Interviewer: The target is a NIF system FeS cluster assembly NifU C-terminal domain-containing protein, or one domain of it: MLERIERALDQIRPAIRMDGGEVEVVSFDPETGLVTVRMQGACGGCPLSTLTLKMGIERALRSQVPEVKAVQAEF

The starting antibody Fv, numbered sequentially along each chain, is: VH: EVKLEESGGGLVQPGGSMKLSCVASGFTSSIHMVNWVRQSPEKGLEWVAEIDFIGINPVTYYAESVKGRFTISSDKSKRSVYLQMNNLRAEDTGIYFCSLVLKDFSYWGQGTLVTVSS VL: QAVVTQESALTTSPGETVTLTCRSSTGAITTSDYANWVQEKPDHLFTGLIGGTSNRVPGVPARFSGSLIGDKAALTITGAQTDDEAIYFCALITTDHWVFGGGTKLTVL

Structure prediction before any mutation:
């Protein structure tokens, strides 16, 4: 499961890096469909608090990994 | 300073076509979304279409009322987003705004008037 | 389809505090709806004020604040000014599109 999520994230990592950030997958909860990620760099301290970043990651994951329902940040 | 400028509106007959342009500048983030939103007296503000610049390839979304008739596209070298409108109807009349969503914030242009009338 | 409802009109006076509200037909508004507040002045001049429920767009005066109050999103103007006379729209994000309210006409007398 985490490998599939990482591959899906790779499609948006170039855009995140161009904005000075990084993203890594921390966990996936199969009962809720919740992915937890950790954000670093320009997005640090408040990753996924912005609409464009949260929507981008959620949409990218859900389109390729249907088991994913939502994304949250670990701080 | 974020700056948005729409153009391409005018008068067109029902069944006709029109292409709107939006030039967006004054920001450096690669992650953003651009929307077309129209305003009319009958319906107020109505979301029309969105193009997302989040992954390698832009992703597009459309309101059901315009799906199959309107196409949103972009030209990165010109910092432009377009709305191709085909098979226009009287109910498509309104002021069309491009709206940039960057982080949590929306930024708006001055709008361009589209009138569909015989 | 979600319906976003706002007061059609409110009247206030210079120096007063006024709160505009935004309600969703689908249930209580949460931070996951990313409530946006946009100001319209004549002629069709739209300015983003608040995004993500409570975050002020850079350059927006501090008298504008956004919050959640009960099941609603709220825009509060603390110390209204005559120049604040405008139409205020609330917008909520769904999975794939924005839904706009009908707008609140604020009169400052």
């Amino acid at each position: 499961m985490l490998e599939r999520i990482e591959r899906a994230l790779d499609q948006i990592r170039p855009a995140i890096r161009m904005d000075g950030g990084e993203v890594e997958v921390v966990s996936f909860d199969p009962e809720t469909g919740l992915v937890t990620v950790r954000m670093q760099g320009a997005c640090g301290g408040c990753p996924l608090s912005t609409l464009t970043l949260k929507m981008g990651i959620e949409r990218a994951l859900r389109s390729q990994v249907p088991e994913v329902k939502a994304v949250q940040a670990e701080f | 300073e974020v700056k948005l400028e729409e153009s391409g509106g005018g008068l067109v007959q029902p069944g006709g076509s029109m292409k709107l342009s939006c030039v967006a500048s004054g920001f450096t983030s690669s992650i953003h979304m651009v929307n077309w939103v129209r305003q009319s007296p009958e319906k107020g503000l109505e979301w029309v279409a969105e193009i997302d610049f989040i992954g390698i390839n832009p992703v597009t979304y459309y309101a059901e009322s315009v799906k199959g008739r309107f196409t949103i596209s972009s030209d990165k070298s010109k910092r432009s987003v377009y709305l191709q409108m085909n098979n226009l109807r009287a109910e498509d009349t309104g002021i069309y705004f491009c709206s940039l969503v960057l982080k949590d914030f929306s930024y708006w242009g001055q709008g361009t008037l589209v009138t569909v009338s015989s | 389809q979600a319906v976003v409802t706002q007061e059609s009109a409110l009247t206030t006076s210079p120096g007063e505090t006024v709160t505009l509200t935004c309600r969703s037909s689908t249930g209580a508004i949460t931070t996951s709806d990313y409530a946006n507040w946009v100001q319209e002045k004549p002629d069709h001049l739209f300015t983003g004020l608040i995004g993500g429920t409570s975050n002020r767009v850079p350059g927006v005066p501090a008298r504008f604040s956004g919050s959640l109050i009960g099941d609603k999103a709220a825009l509060t103007i603390t110390g209204a000014q005559t120049d604040d006379e405008a139409i205020y729209f609330c917008a909520l994000i769904t999975t794939d599109h924005w839904v706009f309210g009908g707008g609140t006409k604020l009169t400052v007398l």

Designer: Every structure and every change in binding here is computed, not measured.

Interviewer: In the first round, would VH L102S hypothetically make the starting design better or worse at binding?

Designer: Neither, by prediction, so the start remains our template, the best design so far. This CDR-H3 position only grazes target Thr52 as either leucine or serine, which may explain the tolerance, although VH Ile31 and Ile56 lose some contacts.

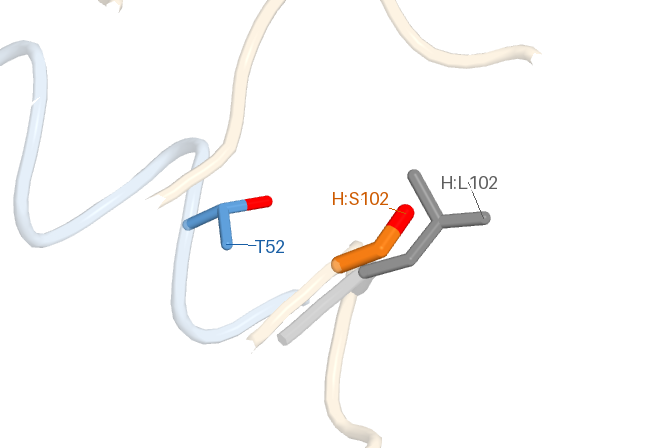
VH L102S beside target Thr52, with the old side chain gray, the new one orange and target residues blue. Each close-up shows one of several predicted models, with close polar atoms joined by dashes; the text goes by what most predictions agree on, which may be fewer bonds.

Interviewer: Are VH S30T, VH I31P and VL I93L together likely to harm binding?

Designer: Yes, they are predicted to, and are dropped. In the template, VH Ser30 and Ile31 hydrogen-bond to target Asp19, while VL Ile93 rests against target Leu51 and Met55. Proline lacks a backbone NH, which could matter, but the variant has no reliable pose and I cannot single out an edit.

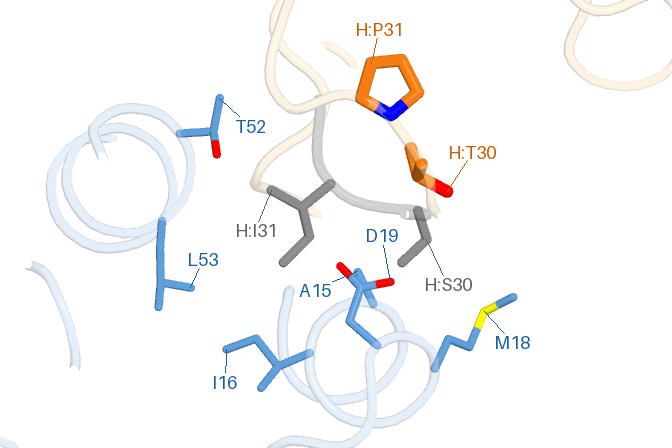
VH I31P and S30T, laid onto the earlier pose, near target Ala15, Ile16 and Asp19.

Interviewer: My colleague thinks VL Y34R binds more poorly than the template. Is that true?

Designer: The prediction sides with your colleague, so tyrosine stays. Its ring in CDR-L1 lies against target Leu51 and Lys54. Arginine might cover the leucine less well and repel the lysine, but that is a guess, since the variant's placement is uncertain.

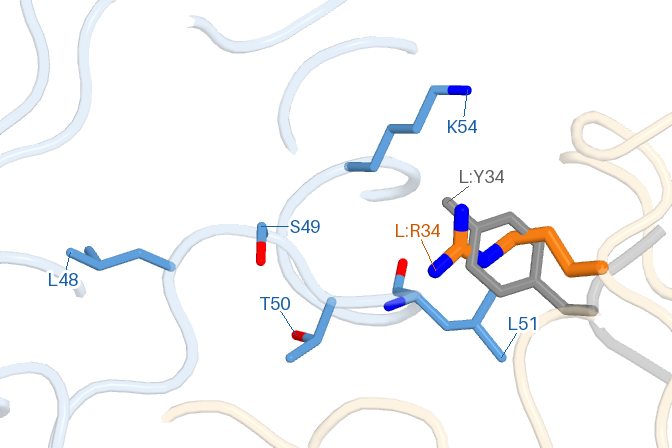
VL Y34R near target Leu51 and Lys54.

Interviewer: Hypothetically, would VH G55L loosen the antibody's hold on the target or tighten it?

Designer: It is predicted to tighten it greatly, and this variant becomes the template. Glycine in CDR-H2 hardly reaches target Gln11 and Ile12, whereas leucine nestles against both and against target Ala60, probably burying nonpolar surface that went unused. VL Asp96 also gains contacts with target Arg59 and a salt bridge to target Arg62.

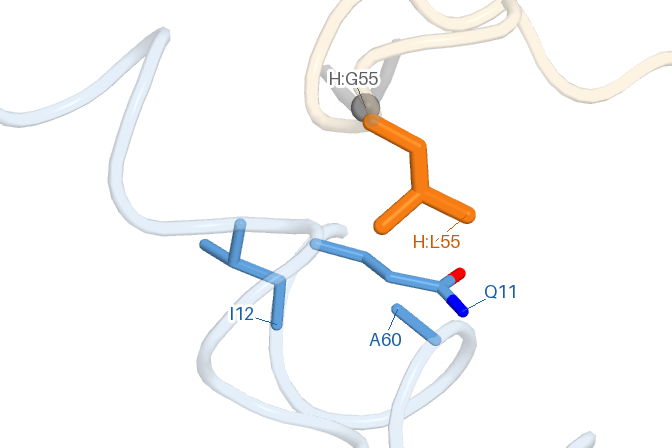
VH G55L with target Gln11, Ile12 and Ala60.

Interviewer: Is combining VH S30G, I31L and I54S likely to be harmful?

Designer: No, it is predicted to help, and all three edits enter the template. VH Gly30 gives up serine's side-chain bond to target Asp19 but keeps the backbone one. VH Leu31 trades target Thr52 for Ile12, Asp19 and Leu53 while still touching Ala15 and Ile16. VH Ser54 largely withdraws from target Ile12 and Gly56. The smaller residue may make room for Leu31, though the credit cannot be divided.

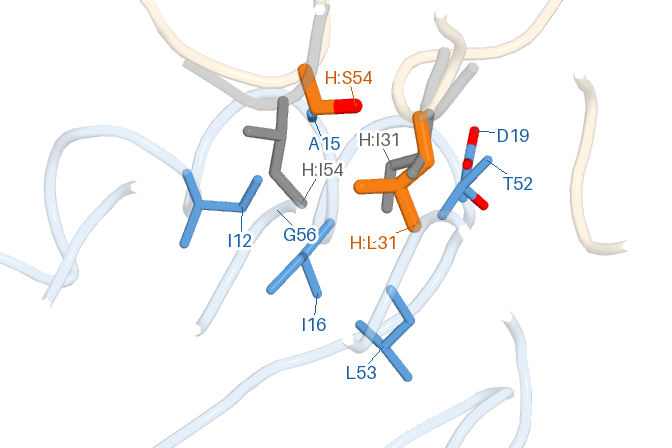
VH I31L and I54S among target Ile12, Ala15, Ile16, Leu53 and Gly56.

Interviewer: Is my colleague right that VL T95I weakens binding?

Designer: No, predicted binding is comparable, and the template stands. Threonine in CDR-L3 touches target Met55 and hydrogen-bonds to target Glu58. Isoleucine loses that bond but lies along target Met55, Glu58, Arg59 and Arg62, keeping the backbone bond to Arg59. The added packing plausibly offsets the lost hydroxyl.

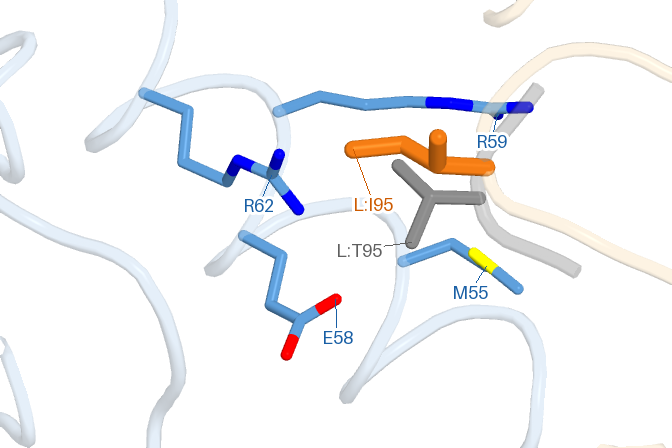
VL T95I with target Met55, Glu58, Arg59 and Arg62.

Interviewer: Hypothetically, would VH D52F improve binding or worsen it?

Designer: It worsens predicted binding, so aspartate stays. VH Asp52 in CDR-H2 forms a salt bridge with target Arg59. Phenylalanine instead settles against target Thr52, Met55 and Gly56, and some CDR-H1 contacts with target Asp19 disappear. The new nonpolar contact apparently cannot repay those losses.

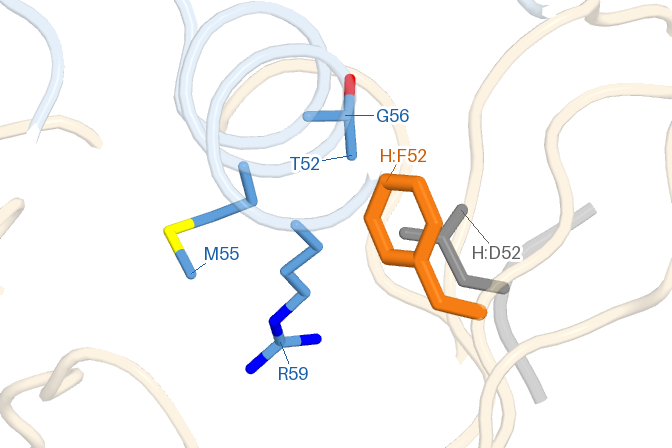
VH D52F with target Thr52, Met55, Gly56 and Arg59.

Interviewer: Are VH H32F, D52G and S54T likely to hurt binding together?

Designer: Yes, the predicted loss is large, and none is kept. VH position 32 only skims target Thr52 either way. VH Gly52 has no salt bridge to offer, and VH Thr54 presses on target Ile12 and Gly56 as VH Leu31 loses Ile12. Both the missing charge and crowding could contribute.

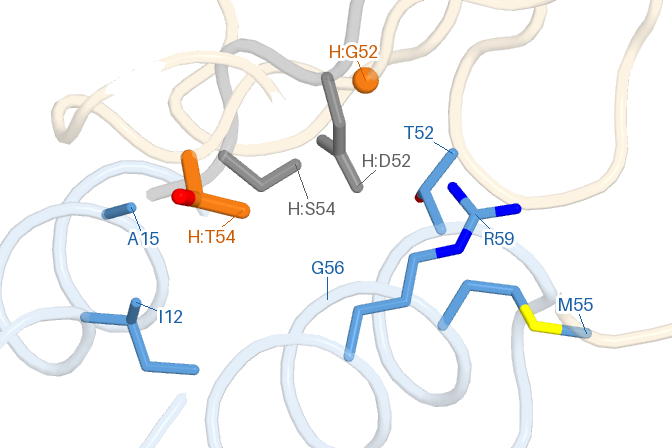
VH S54T and D52G near target Ile12, Gly56 and Arg59.

Interviewer: My colleague expects VH D104N to bind more poorly. Your opinion?

Designer: The two are modelled as comparable, so we keep the template. In CDR-H3, aspartate and asparagine both contact target Thr50 and hydrogen-bond to the backbone of target Leu51. A polar group of this shape seems sufficient, charged or not.

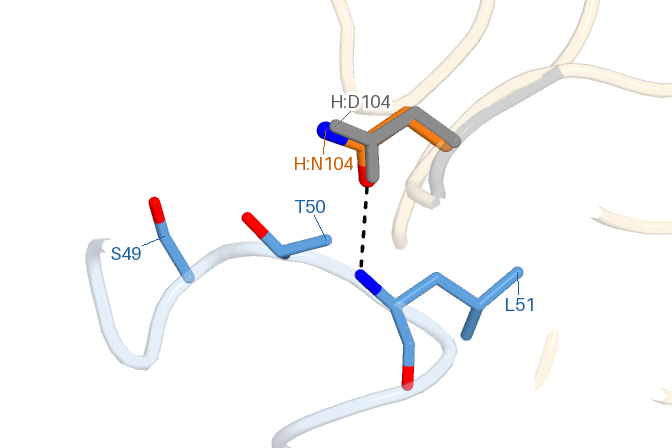
VH D104N with target Ser49, Thr50 and Leu51.

Interviewer: Would VH L55N, VH K103Y and VL T95D give a stronger binder or a weaker one?

Designer: A weaker one, by prediction, and they are set aside. VH Asn55 exchanges leucine's packing for a hydrogen bond to target Gln11. VH Tyr103 keeps lysine's backbone bonds to target Thr52 and adds a bond to target Asp19. VL Asp95 loses steady contact, perhaps repelled by target Glu58. I suspect the lost leucine, given its earlier effect, but it is not isolated in this round.

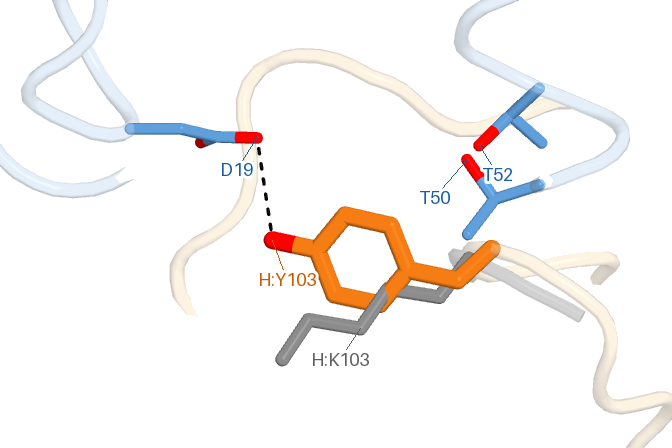
VH K103Y with target Asp19, Thr50 and Thr52.

Interviewer: Is VL T94V likely to be harmful?

Designer: No, it is predicted to be neutral, and the template is unchanged. Threonine in CDR-L3 only brushes target Met55 and Arg59, and valine makes no lasting contact. Neighboring contacts shift, but this side chain seems to contribute little.

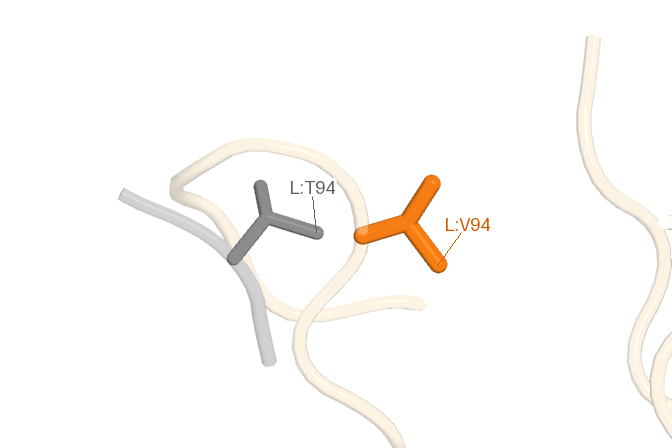
VL T94V, with the old binder laid onto the new pose and no target residue close enough to draw.

Interviewer: Does VH S29R bind more poorly, as my colleague believes?

Designer: No, computed binding is similar, and serine stays. Its hydrogen bond to target Asp19 goes, as does that of VH Gly30, and arginine merely grazes target Met18 without forming a salt bridge. VH Thr28 gains contact with that methionine, which may compensate.

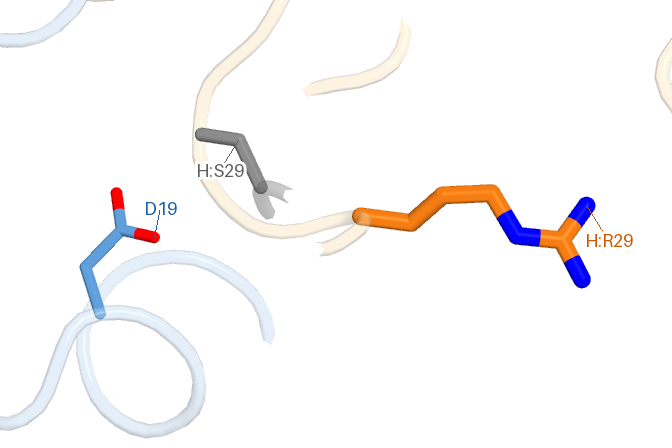
VH S29R near target Asp19.

Interviewer: Hypothetically, would the template bind more tightly or more loosely with VH G30D?

Designer: More loosely in the model, so glycine stays. Aspartate touches target Ala15 and Met18, but the backbone bonds from VH positions 30 and 31 to target Asp19 are lost. A negative charge so near another probably pushes CDR-H1 out of position.

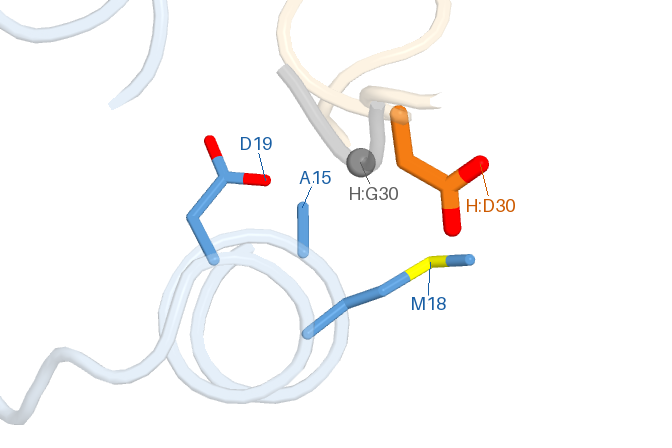
VH G30D with target Ala15, Met18 and Asp19.

Interviewer: Are VH G30S, L31I and L55G likely to be harmful as a set?

Designer: Yes, the prediction is far worse, so the template holds. These restore starting residues. VH Ser30 regains its side-chain bond to target Asp19, but VH Ile31 misses target Ile12, and VH Gly55 leaves target Gln11, Ile12 and Ala60 largely uncovered. That fits the idea that covering this patch matters more than an extra hydrogen bond.

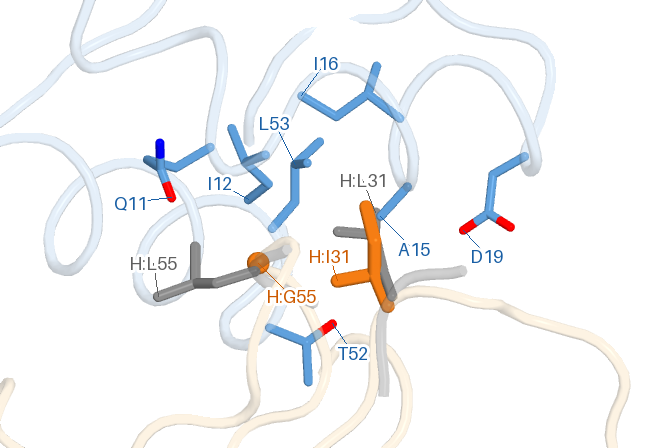
VH L31I and L55G near target Gln11, Ile12, Ala15 and Ile16.

Interviewer: My colleague thinks VH S54L, VH K103Y and VL T95S weaken binding. Do you agree?

Designer: Yes, they are predicted to weaken it greatly, and are discarded. VH Leu54 contacts target Ile12, Thr52 and Gly56, while VH Leu31 loses Ile12, again suggesting competition for space. VH Tyr103 bonds to target Asp19 as in its earlier round, and VL Ser95 loses threonine's hold on target Met55, Glu58 and Arg59. Any of these could contribute.

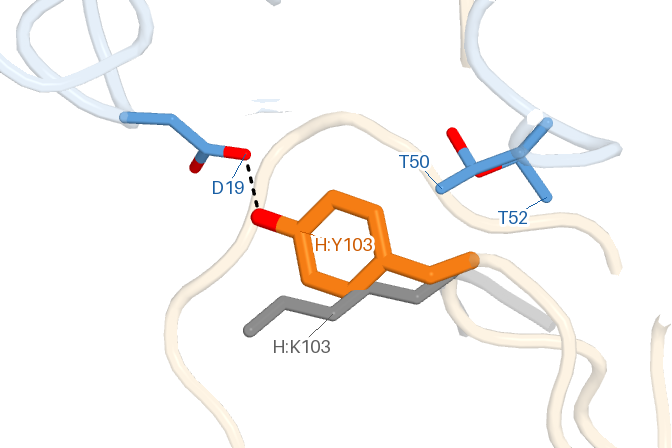
VH K103Y beside target Asp19, Thr50 and Thr52.

Interviewer: Would VH G30S with VL Y34H and T94K be better or worse?

Designer: Worse, as computed, and we keep none. VL His34 retains target Leu51 but loses Lys54 and Met55, and VL Lys94 is as peripheral as threonine. VH Ser30 adds contact with target Ala15, while VH Leu31 loses its backbone bond to target Asp19. The smaller ring is a plausible cause, though not a proven one.

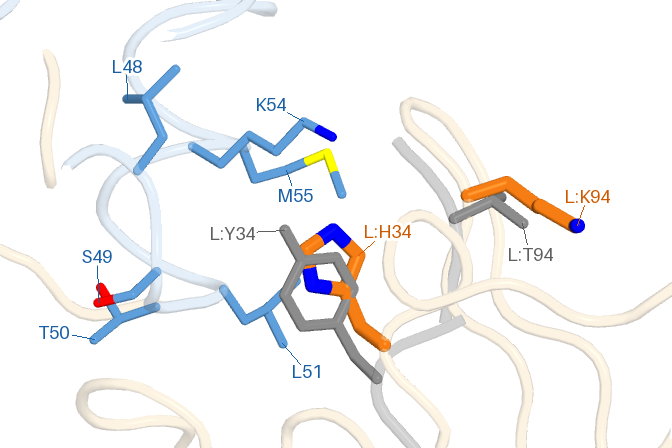
VL Y34H and T94K near target Leu51, Lys54 and Met55.

Interviewer: Is VH K103P likely to harm binding?

Designer: Yes, severely in the prediction, so lysine stays. It rests on target Thr50, and its backbone hydrogen-bonds to target Thr52. Proline keeps only glancing contacts. Its ring removes the backbone NH and restricts CDR-H3, which probably explains why it loses bonds that tyrosine preserves.

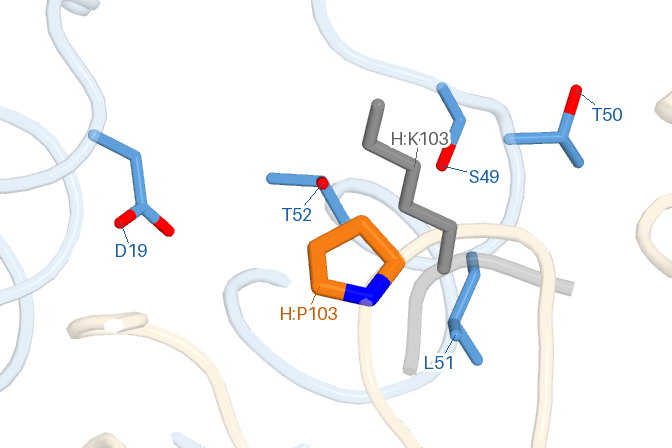
VH K103P near target Thr50, Leu51 and Thr52.

Interviewer: Which design is best overall?

Designer: The template carrying VH S30G, I31L, I54S and G55L, predicted to bind far better than the start, with a confidently modelled interface: VH: EVKLEESGGGLVQPGGSMKLSCVASGFTSGLHMVNWVRQSPEKGLEWVAEIDFSLINPVTYYAESVKGRFTISSDKSKRSVYLQMNNLRAEDTGIYFCSLVLKDFSYWGQGTLVTVSS VL: QAVVTQESALTTSPGETVTLTCRSSTGAITTSDYANWVQEKPDHLFTGLIGGTSNRVPGVPARFSGSLIGDKAALTITGAQTDDEAIYFCALITTDHWVFGGGTKLTVL

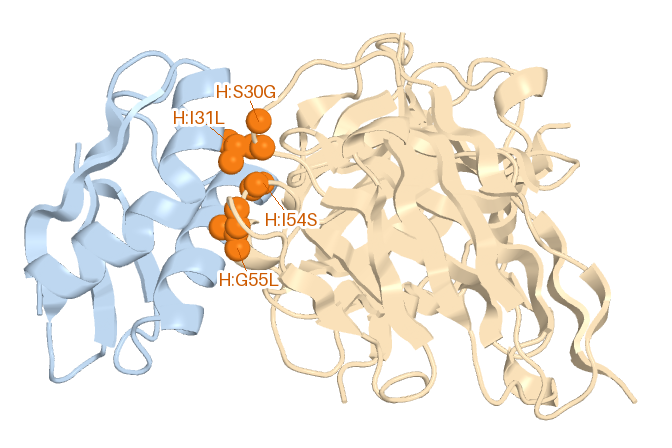
The final complex, with the target pale blue, the binder pale orange and side chains that differ from the start as orange spheres.

Interviewer: What does this target want from a binder?

Designer: The predictions favor nonpolar coverage around target Ile12, most clearly from leucine at VH 55. Leucine at VH 31 with small residues at VH 30 and 54 is favored as a combination. They also favor aspartate at VH 52, joining VH Glu50 in pairing with target Arg59, a VH 103 backbone free to bond with target Thr52, and tyrosine at VL 34 over target Leu51, Lys54 and Met55.

VH 104 accepts aspartate or asparagine, VL 95 accepts threonine or isoleucine, and VH 29, VH 102 and VL 94 tolerate the substitutions tried. The predictions disfavor an acid at VH 30 beside target Asp19, losing the acid at VH 52, arginine at VL 34, proline at VH 103 and, less certainly, bulk at VH 54.